The binder covered a patch made of a short helical face, the loop leading out of it, and the neighbouring strands. The patch mixed aromatic and aliphatic side chains with exposed backbone and had charged residues around its rim. It belonged to an anti-sigma regulatory factor Ser/Thr protein kinase from Streptomyces, and the binder was an antibody Fv. All structures and binding outcomes here were computed, and none was measured.

Target sequence: MSTKWSRAFPGLLEQVPEARYFVAALLQGWSGVDDAQLVVGELAANAVKHTRSGAPGGSFHVTVVFRDGRVRVVVADQGGGGGPRSAPSATRTRAAGGSSSWSGIPRSGAPPCP

Starting design: VH: QVQLQQSGAELVKPGASVKLSCKASGYDITEANMYWVKQRPGQGLEWIGEINPSKDKTNFNEKFKSKATLTVDKSSSTAYMQLSSLTSEDSAVYYCTRLMKPNYWGQGTLVTVSA VL: DIQMTQSPASLSVSVGETVTITCRASENIRDFLAWYQQKQGKSPQLLVYAATNLADGVPSRFSGSGSGTQYSLKINSLQSEDFGSYYCQHLRIGPFTFGGGTKLEIK

Co-folded model of the target and the binder:
Amino acid sequence: MSTKWSRAFPGLLEQVPEARYFVAALLQGWSGVDDAQLVVGELAANAVKHTRSGAPGGSFHVTVVFRDGRVRVVVADQGGGGGPRSAPSATRTRAAGGSSSWSGIPRSGAPPCP
Amino acid sequence: QVQLQQSGAELVKPGASVKLSCKASGYDITEANMYWVKQRPGQGLEWIGEINPSKDKTNFNEKFKSKATLTVDKSSSTAYMQLSSLTSEDSAVYYCTRLMKPNYWGQGTLVTVSA
Amino acid sequence: DIQMTQSPASLSVSVGETVTITCRASENIRDFLAWYQQKQGKSPQLLVYAATNLADGVPSRFSGSGSGTQYSLKINSLQSEDFGSYYCQHLRIGPFTFGGGTKLEIK
Repeated sequence: MSTKWSRAFPGLLEQVPEARYFVAALLQGWSGVDDAQLVVGELAANAVKHTRSGAPGGSFHVTVVFRDGRVRVVVADQGGGGGPRSAPSATRTRAAGGSSSWSGIPRSGAPPCP
Repeated sequence: QVQLQQSGAELVKPGASVKLSCKASGYDITEANMYWVKQRPGQGLEWIGEINPSKDKTNFNEKFKSKATLTVDKSSSTAYMQLSSLTSEDSAVYYCTRLMKPNYWGQGTLVTVSA
Repeated sequence: DIQMTQSPASLSVSVGETVTITCRASENIRDFLAWYQQKQGKSPQLLVYAATNLADGVPSRFSGSGSGTQYSLKINSLQSEDFGSYYCQHLRIGPFTFGGGTKLEIK
């Protein structure tokens, strides 16, 4: 069973904290919530700084997926800024079509998903 | 089937300590924070604190910071709360809970502090 | 600390009526709000999380609303099993305080 939440945000740096609040409010009680907040902040800021999401009238979309104690956070942007500014980590990826994602799991010995 | 099974009622004297347990079953205890809540007879709910068992990090209501100690034993899937220097004001039902999908509460442990 | 002011403290209503319980936070809690039901002699149970999301298994006659500092729990078409105490809790920044509670009595 999975649950999915999505919200669009204006492509403004002052909306980055709002994206963190969205994720944190939905994931209250999950042991990785602090990590998810940090990551969505980075992904949202990158969307605003480095893609058309930050242009006048631009936006970015945050999707949170919860399944079996595991969380995936996806930030979709409007592209146009080139590739990632830093190498993706093992827990972060950038997909073709202008999205970036992060997967987190409870501390159980299993590796994070891309 | 997720359950939080709490230890039995305690009758203790002022000044003593008590260690309450909350055994988690049906899920990996590390996937969710464990919250502890106090409820005095006929009164409302009072948040004591939380522990993140995956990061071994705690957060407390300042009122309880010197009163309560929170730990988790991952191998037995059991959360613990120790209450120290007990007074009559500590007489209450104490709950453990995971605020997560799904949310579960323990059945509560009654602590009675009597001279 | 963020203070939660819950009203009313008690309410006596008939089955089938609509009830609204409110919580006011002393500062913006950014939808970090939960609602709980506690029946006499039982543990509390989560009804609503993140201000508006129903917990699994909660009947659709319950709904949460609000933003900023003002939040509400609404119960449409009250049923006899809905009596008990209701609490809000903010989860914005510790300590995660509860409202004072609302005792709902069915007459």

Residues are numbered sequentially along each chain, without an antibody numbering scheme. Binder residues are marked heavy or light, and each candidate was compared with the incumbent, the best design up to that point.

Heavy Glu31→Asp + heavy Leu99→Ala + heavy Met100→Phe increased predicted affinity and became the incumbent. Heavy Met100 had rested against target Trp30 and Phe66, and the phenylalanine added Leu27 and Gly29, plausibly because a flat ring suited this hydrophobic cluster. Heavy Ala99 settled against target Gly29, while heavy Asp31 kept the backbone hydrogen bonds to target Ser31. No edit could be credited alone.

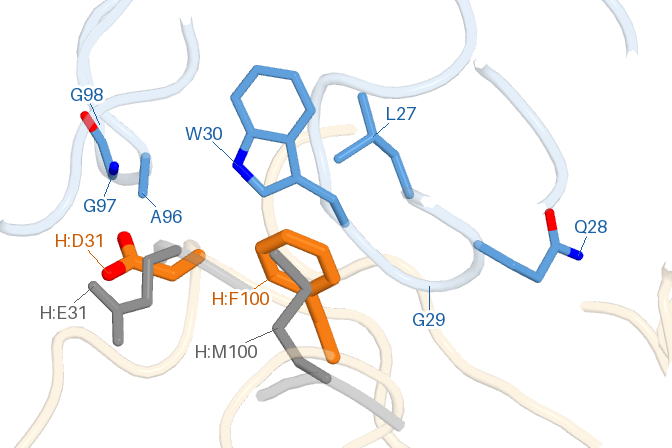
Heavy Glu31→Asp and heavy Met100→Phe near target Leu27, Gly29, Trp30 and Gly97, with old side chains gray, new ones orange and target residues blue. Dashes in these pictures mark polar contacts in a single prediction; the text counts only contacts that most of the models share.

Heavy Asp31→Glu + heavy Ala32→Phe + heavy Asn33→Asp left predicted affinity about the same, and the incumbent stayed. In CDR-H1, heavy Phe32 reached target Trp30, which the alanine had not, but heavy Ala99 lost target Gly29. Heavy positions 31 and 33 kept their main-chain hydrogen bonds, which need no particular side chain.

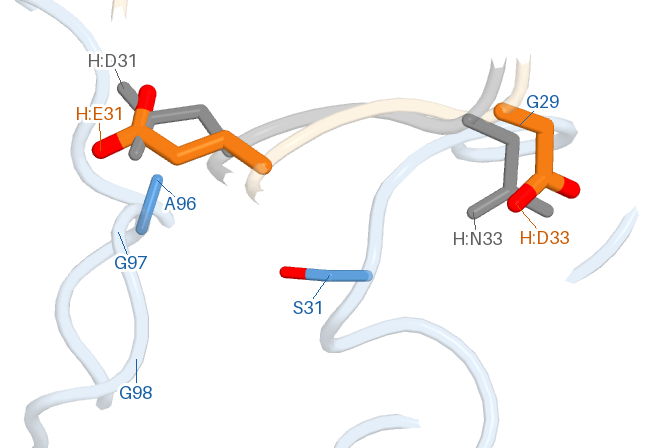
Heavy Asp31→Glu and heavy Asn33→Asp beside target Gly29, Ser31 and Gly97.

With just heavy Asp31→Glu + heavy Ala32→Phe, predicted affinity decreased. Again the new ring met target Trp30 and heavy Ala99 left target Gly29. This candidate differed from the previous one only at heavy position 33, so aspartate appeared preferable to asparagine in this setting. The contacts did not explain why, since both residues engaged target Gly29 alike.

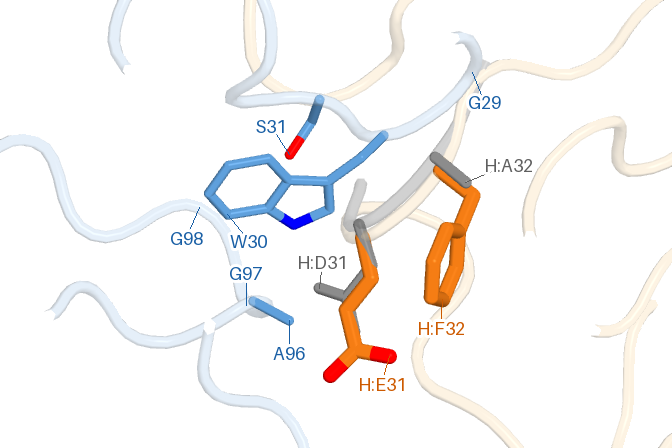
Heavy Asp31→Glu and heavy Ala32→Phe beside target Gly29, Trp30 and Ser31.

Heavy Ala99→Pro + heavy Lys101→Thr + light Phe32→Asp produced a large decrease in predicted affinity. Light Phe32 had spanned target Tyr21, Ala24, Ala25 and Gln28, whereas aspartate kept only Ala25 and a hydrogen bond to Gln28. In CDR-H3, heavy Thr101 lost the lysine's contacts with target Trp5 and Phe66, and heavy Pro99 only grazed the loop. One new polar bond probably could not repay so much lost packing.

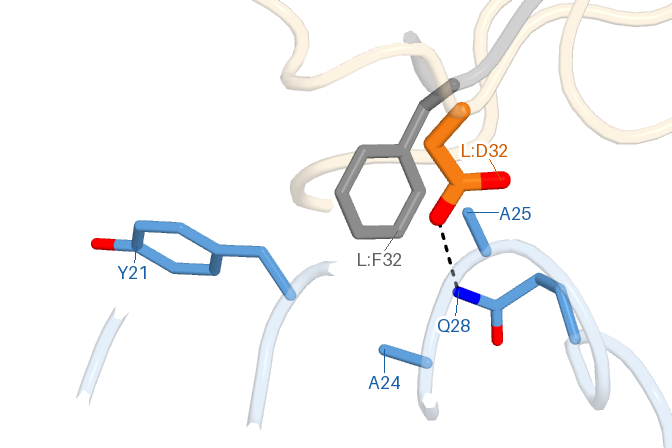
Light Phe32→Asp against target Tyr21, Ala24, Ala25 and Gln28.

For heavy Thr30→Arg + light Tyr49→His + light Arg92→His, predicted affinity decreased sharply. Light Tyr49, a framework residue, had both leaned on target Trp5 and hydrogen-bonded to it, and the shorter histidine kept only the packing. That loss may have mattered, as may the departure of heavy Ala99 from target Gly29. Gains elsewhere, including heavy Arg30 bonding through its backbone to target Ser31 and light His92 meeting target Tyr21, did not compensate.

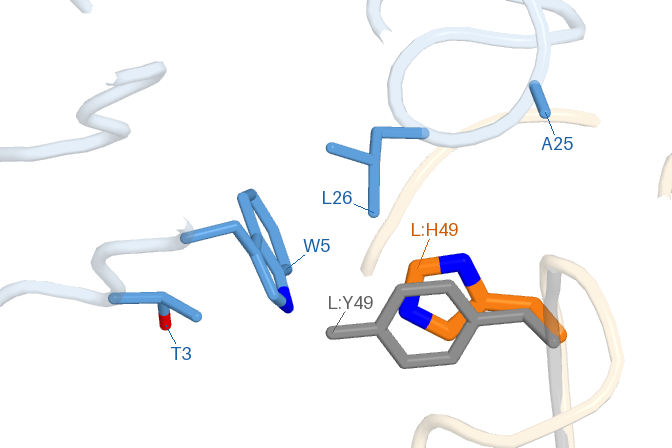
Light Tyr49→His near target Thr3, Trp5 and Leu26.

The candidate carrying heavy Asp31→Asn + heavy Phe100→Tyr + light Arg30→Lys decreased predicted affinity. All three edits looked conservative, and heavy Asn31 and light Lys30 preserved the main contacts at their positions. Heavy Tyr100, however, lost the phenylalanine's packing, including that on target Trp30 and Phe66. A hydroxyl is costly to bury without a partner, which may have kept the ring out of the cluster.

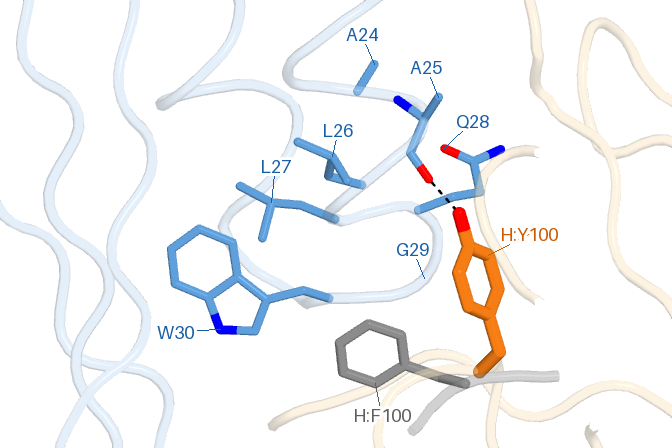
Heavy Phe100→Tyr beside the target stretch from Ala24 to Trp30.

Light Phe32→Met + light Tyr49→Glu + light Leu91→Val brought a decrease in predicted affinity. Light Met32 covered most of the helical face but missed target Gln28, while light Val91 held Gln28 as leucine had. Light Glu49 made no lasting contact, and light Asn53 also lost its hydrogen bond to target Trp5. Uncovering that tryptophan seemed the likeliest cost, despite new heavy-chain contacts with target Ser31 and Asp35.

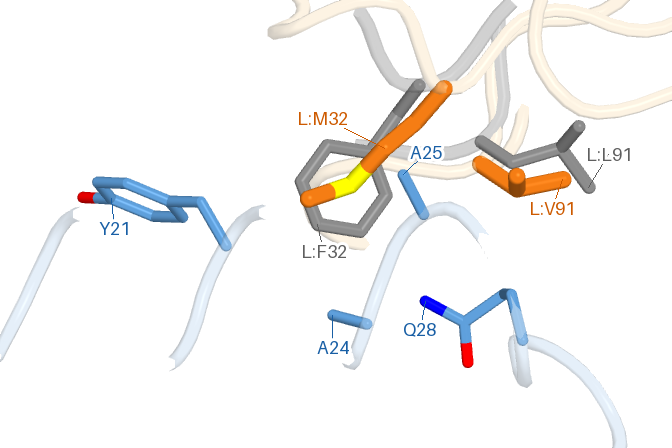
Light Phe32→Met and light Leu91→Val against target Tyr21, Ala24, Ala25 and Gln28.

With heavy Ala32→Phe + heavy Asn33→Asp + heavy Lys101→His, predicted affinity increased, and all three edits passed into a new incumbent. Heavy Phe32 lay against target Trp30 and Phe66. Heavy His101 gave up the lysine's contact with Phe66 but stayed on target Trp5 and hydrogen-bonded to the backbone of target Leu26. Imidazole can pack and bond at once, which offered a plausible explanation. The earlier candidate with heavy Phe32 and Asp33 had merely tied, but it also differed at heavy position 31, so the histidine was not isolated.

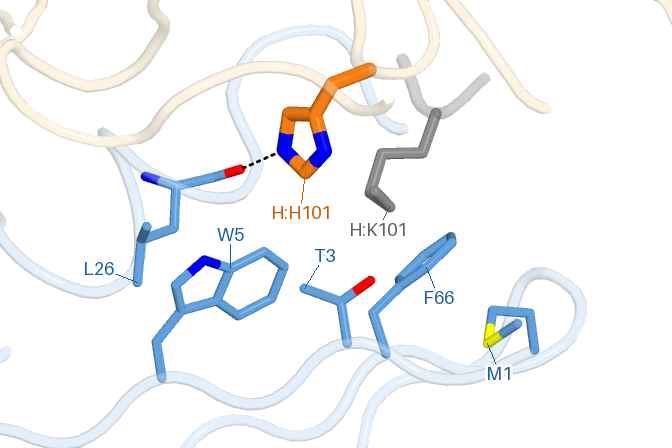
Heavy Lys101→His among target Trp5, Leu26 and Phe66.

Heavy Tyr35→Leu + light Arg30→Lys + light Ala50→Leu decreased predicted affinity greatly. Light Ala50 had sat against target Ala25 and Leu26. The leucine traded Ala25 for Phe22, and light Phe32 lost target Ala24 and Gln28, suggesting that the extra bulk disturbed the fit against the helix. Light Lys30 kept the salt bridge to target Glu18 but left Tyr21, and heavy Leu35 had no stable contact.

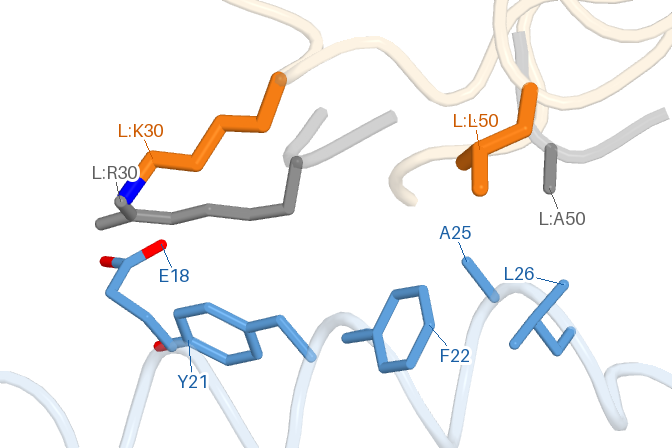
Light Ala50→Leu and light Arg30→Lys along target Glu18, Tyr21, Phe22, Ala25 and Leu26.

Heavy Phe100→Asn + light Tyr49→Leu led to a steep decrease in predicted affinity. Small, polar heavy Asn100 abandoned target Leu27, Trp30 and Phe66, and light Leu49 touched target Leu26 instead of Trp5. The binder shifted, and light Phe32 and Leu91 stopped packing against target Gln28. Removing two aromatic anchors together probably unsettled the whole interface.

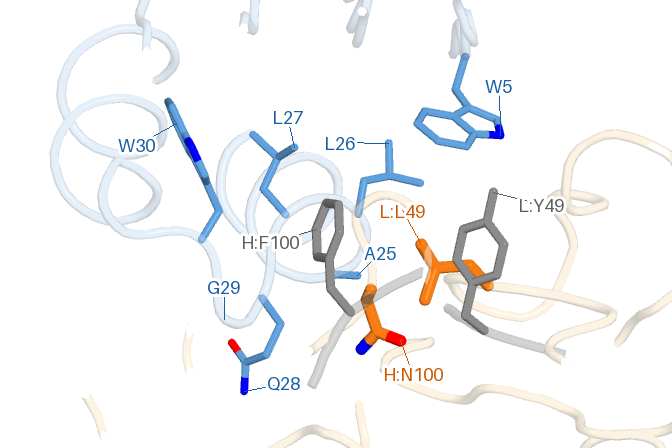
Heavy Phe100→Asn and light Tyr49→Leu near target Trp5, Leu26, Leu27 and Trp30.

Under heavy Phe32→Trp + light Phe32→Leu + light Tyr49→Asn, predicted affinity showed a large decrease. Heavy Trp32 added target Gly29 to its contacts, but light Leu32 retained only target Ala25, and light Asn49 scarcely reached target Trp5. The binder moved, and heavy Phe100 lost target Leu27. The light-chain losses could have masked any benefit from the tryptophan.

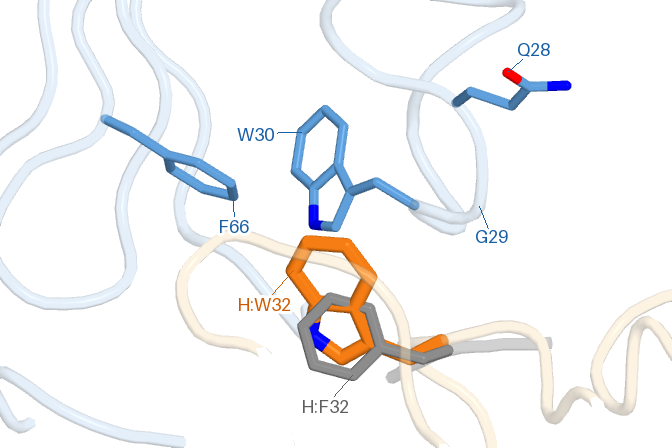
Heavy Phe32→Trp beside target Gly29, Trp30 and Phe66.

Heavy Asp31→Glu + light Arg92→Tyr increased predicted affinity, and this candidate took over as the incumbent. In CDR-L3, light Tyr92 packed against target Tyr21, which arginine had only brushed. Heavy Glu31 kept its bonds to target Ser31 and exchanged those to Ser99 for the backbone of Arg107 and Ser108, while heavy Ala99 regained target Gly29. The aromatic pairing was an appealing explanation, but it was not tested alone, and the same glutamate edit had appeared earlier without an overall gain.

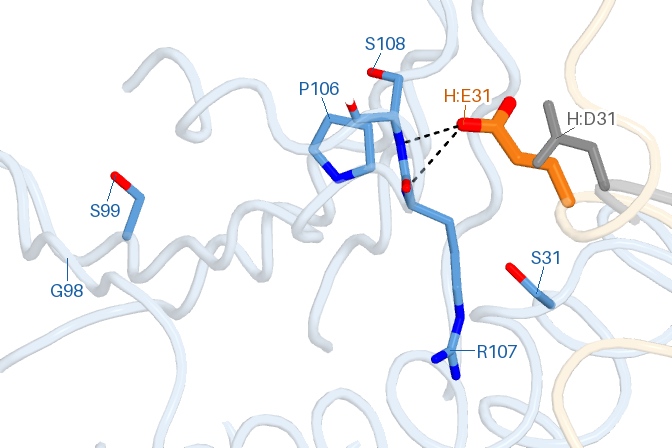
Heavy Asp31→Glu near target Ser31, Ser99, Arg107 and Ser108.

For heavy Tyr35→Leu + light Tyr49→Ile, the decrease in predicted affinity was large. Like leucine before it, light Ile49 touched target Leu26 in place of Trp5. The binder shifted, and although light Asn53 now packed against both residues, light Tyr92 lost target Tyr21. Heavy Tyr35 had hardly touched the target, yet any role in supporting the binder's own loops could also have been lost.

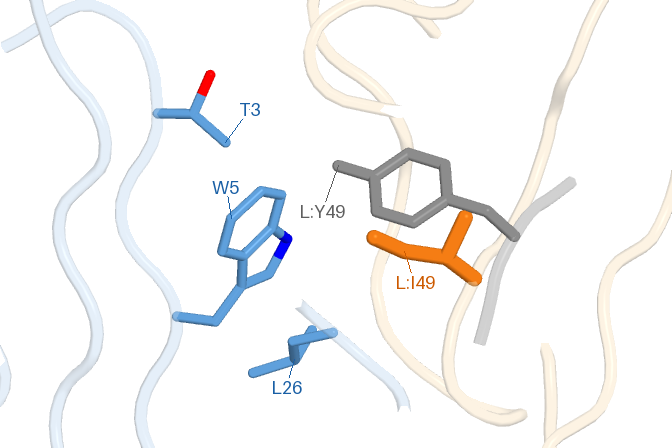
Light Tyr49→Ile near target Thr3, Trp5 and Leu26.

Heavy Thr30→Ala + light Leu91→His + light Phe96→Ile strongly decreased predicted affinity. Light His91 added target Ala25 but lost the backbone hydrogen bond to Gln28 that leucine and valine had both made. The binder changed position, and heavy Ala99 left target Gly29. The other two edited positions had only marginal contacts before and after, so any effect they had was probably indirect.

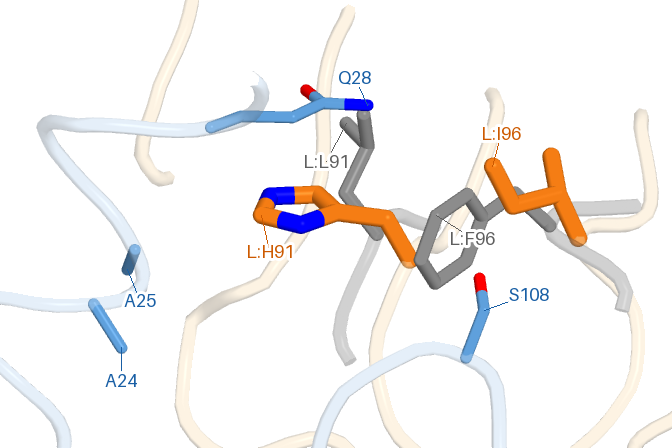
Light Leu91→His and light Phe96→Ile near target Ala25 and Gln28, with the old binder laid onto the new pose.

With heavy Asp33→Lys + heavy Phe100→Trp + light Asp31→Gln, predicted affinity decreased substantially. Heavy Lys33 gained a hydrogen bond to target Gln28, and heavy Trp100 spread over more of the target but missed Phe66. As the binder shifted, heavy His101 came off target Trp5. Two salt bridges also vanished, from light Asp31 to target Arg7 and from heavy Lys55 to target Asp34. The added contacts apparently did not make up for the displaced ones.

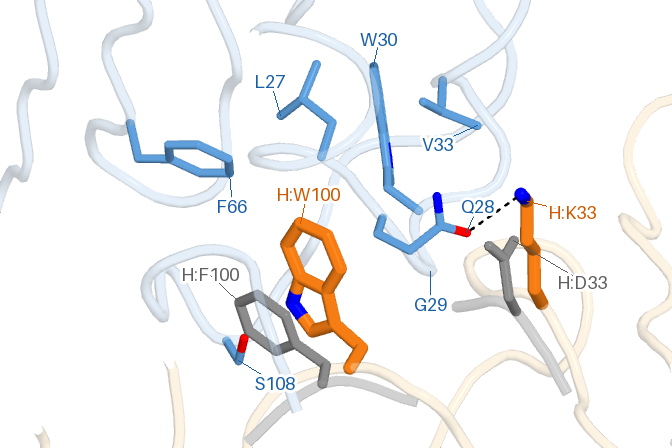
Heavy Phe100→Trp and heavy Asp33→Lys near target Gln28, Trp30 and Phe66, with the old binder laid onto the new pose.

Heavy Asp33→Asn + heavy His101→Phe gave a large decrease in predicted affinity. Heavy Phe101 packed against target Thr3, Trp5 and Phe66, but its ring could not form the histidine's hydrogen bond to the Leu26 backbone. Heavy Asn33 made the same contacts as aspartate, though it had fared worse in the earlier comparison, so both edits may have contributed.

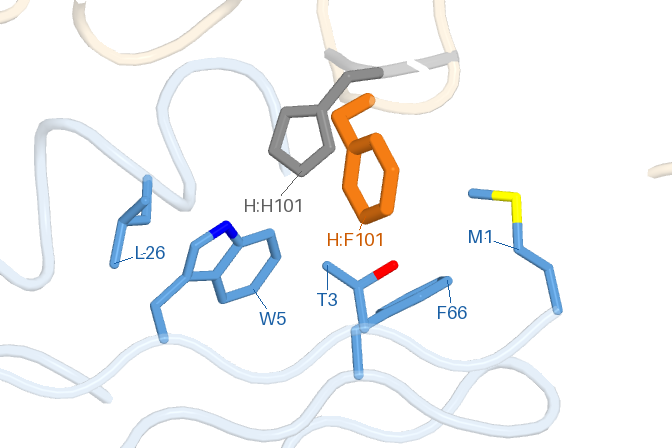
Heavy His101→Phe among target Thr3, Trp5, Leu26 and Phe66.

The best design overall was the incumbent established by heavy Asp31→Glu + light Arg92→Tyr. Its interface was modelled with confidence, and its predicted affinity was far above that of the start. Heavy position 31 had returned to glutamate, so the net changes were heavy Ala32→Phe + heavy Asn33→Asp + heavy Leu99→Ala + heavy Met100→Phe + heavy Lys101→His + light Arg92→Tyr.

Final design: VH: QVQLQQSGAELVKPGASVKLSCKASGYDITEFDMYWVKQRPGQGLEWIGEINPSKDKTNFNEKFKSKATLTVDKSSSTAYMQLSSLTSEDSAVYYCTRAFHPNYWGQGTLVTVSA VL: DIQMTQSPASLSVSVGETVTITCRASENIRDFLAWYQQKQGKSPQLLVYAATNLADGVPSRFSGSGSGTQYSLKINSLQSEDFGSYYCQHLYIGPFTFGGGTKLEIK

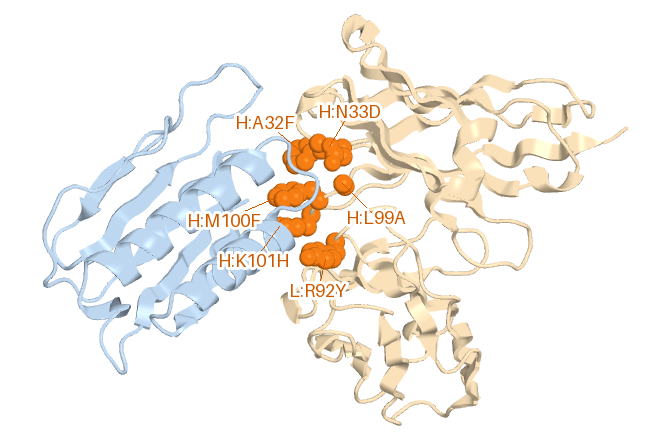
The final complex, with the target pale blue, the binder pale orange and side chains that differ from the start shown as orange spheres.

On this target, the predictions favored aromatic anchors of the right size, though most evidence came from combined edits. Heavy Phe100 fitted target Leu27, Trp30 and Phe66, with heavy Phe32 alongside. Light Phe32 covered the helix, and light Tyr92 met target Tyr21. Around target Trp5, the preferred rings both packed and hydrogen-bonded: light Tyr49 bonded to the tryptophan itself, and heavy His101 to the Leu26 backbone.

Between the anchors, the predictions favored alanine at heavy 99 and light 50, leucine at light 91, and aspartate at heavy 33. Backbone hydrogen bonds from heavy 31 and 33 held target Ser31 and Gly29, while light Asp31 and heavy Lys55 supplied complementary charges at the rim. Changes to avoid, on this evidence, were replacing light Tyr49 or Phe32, putting polar or larger residues at heavy 100, crowding light 50, and trading a well-placed hydrogen bond or salt bridge for extra bulk.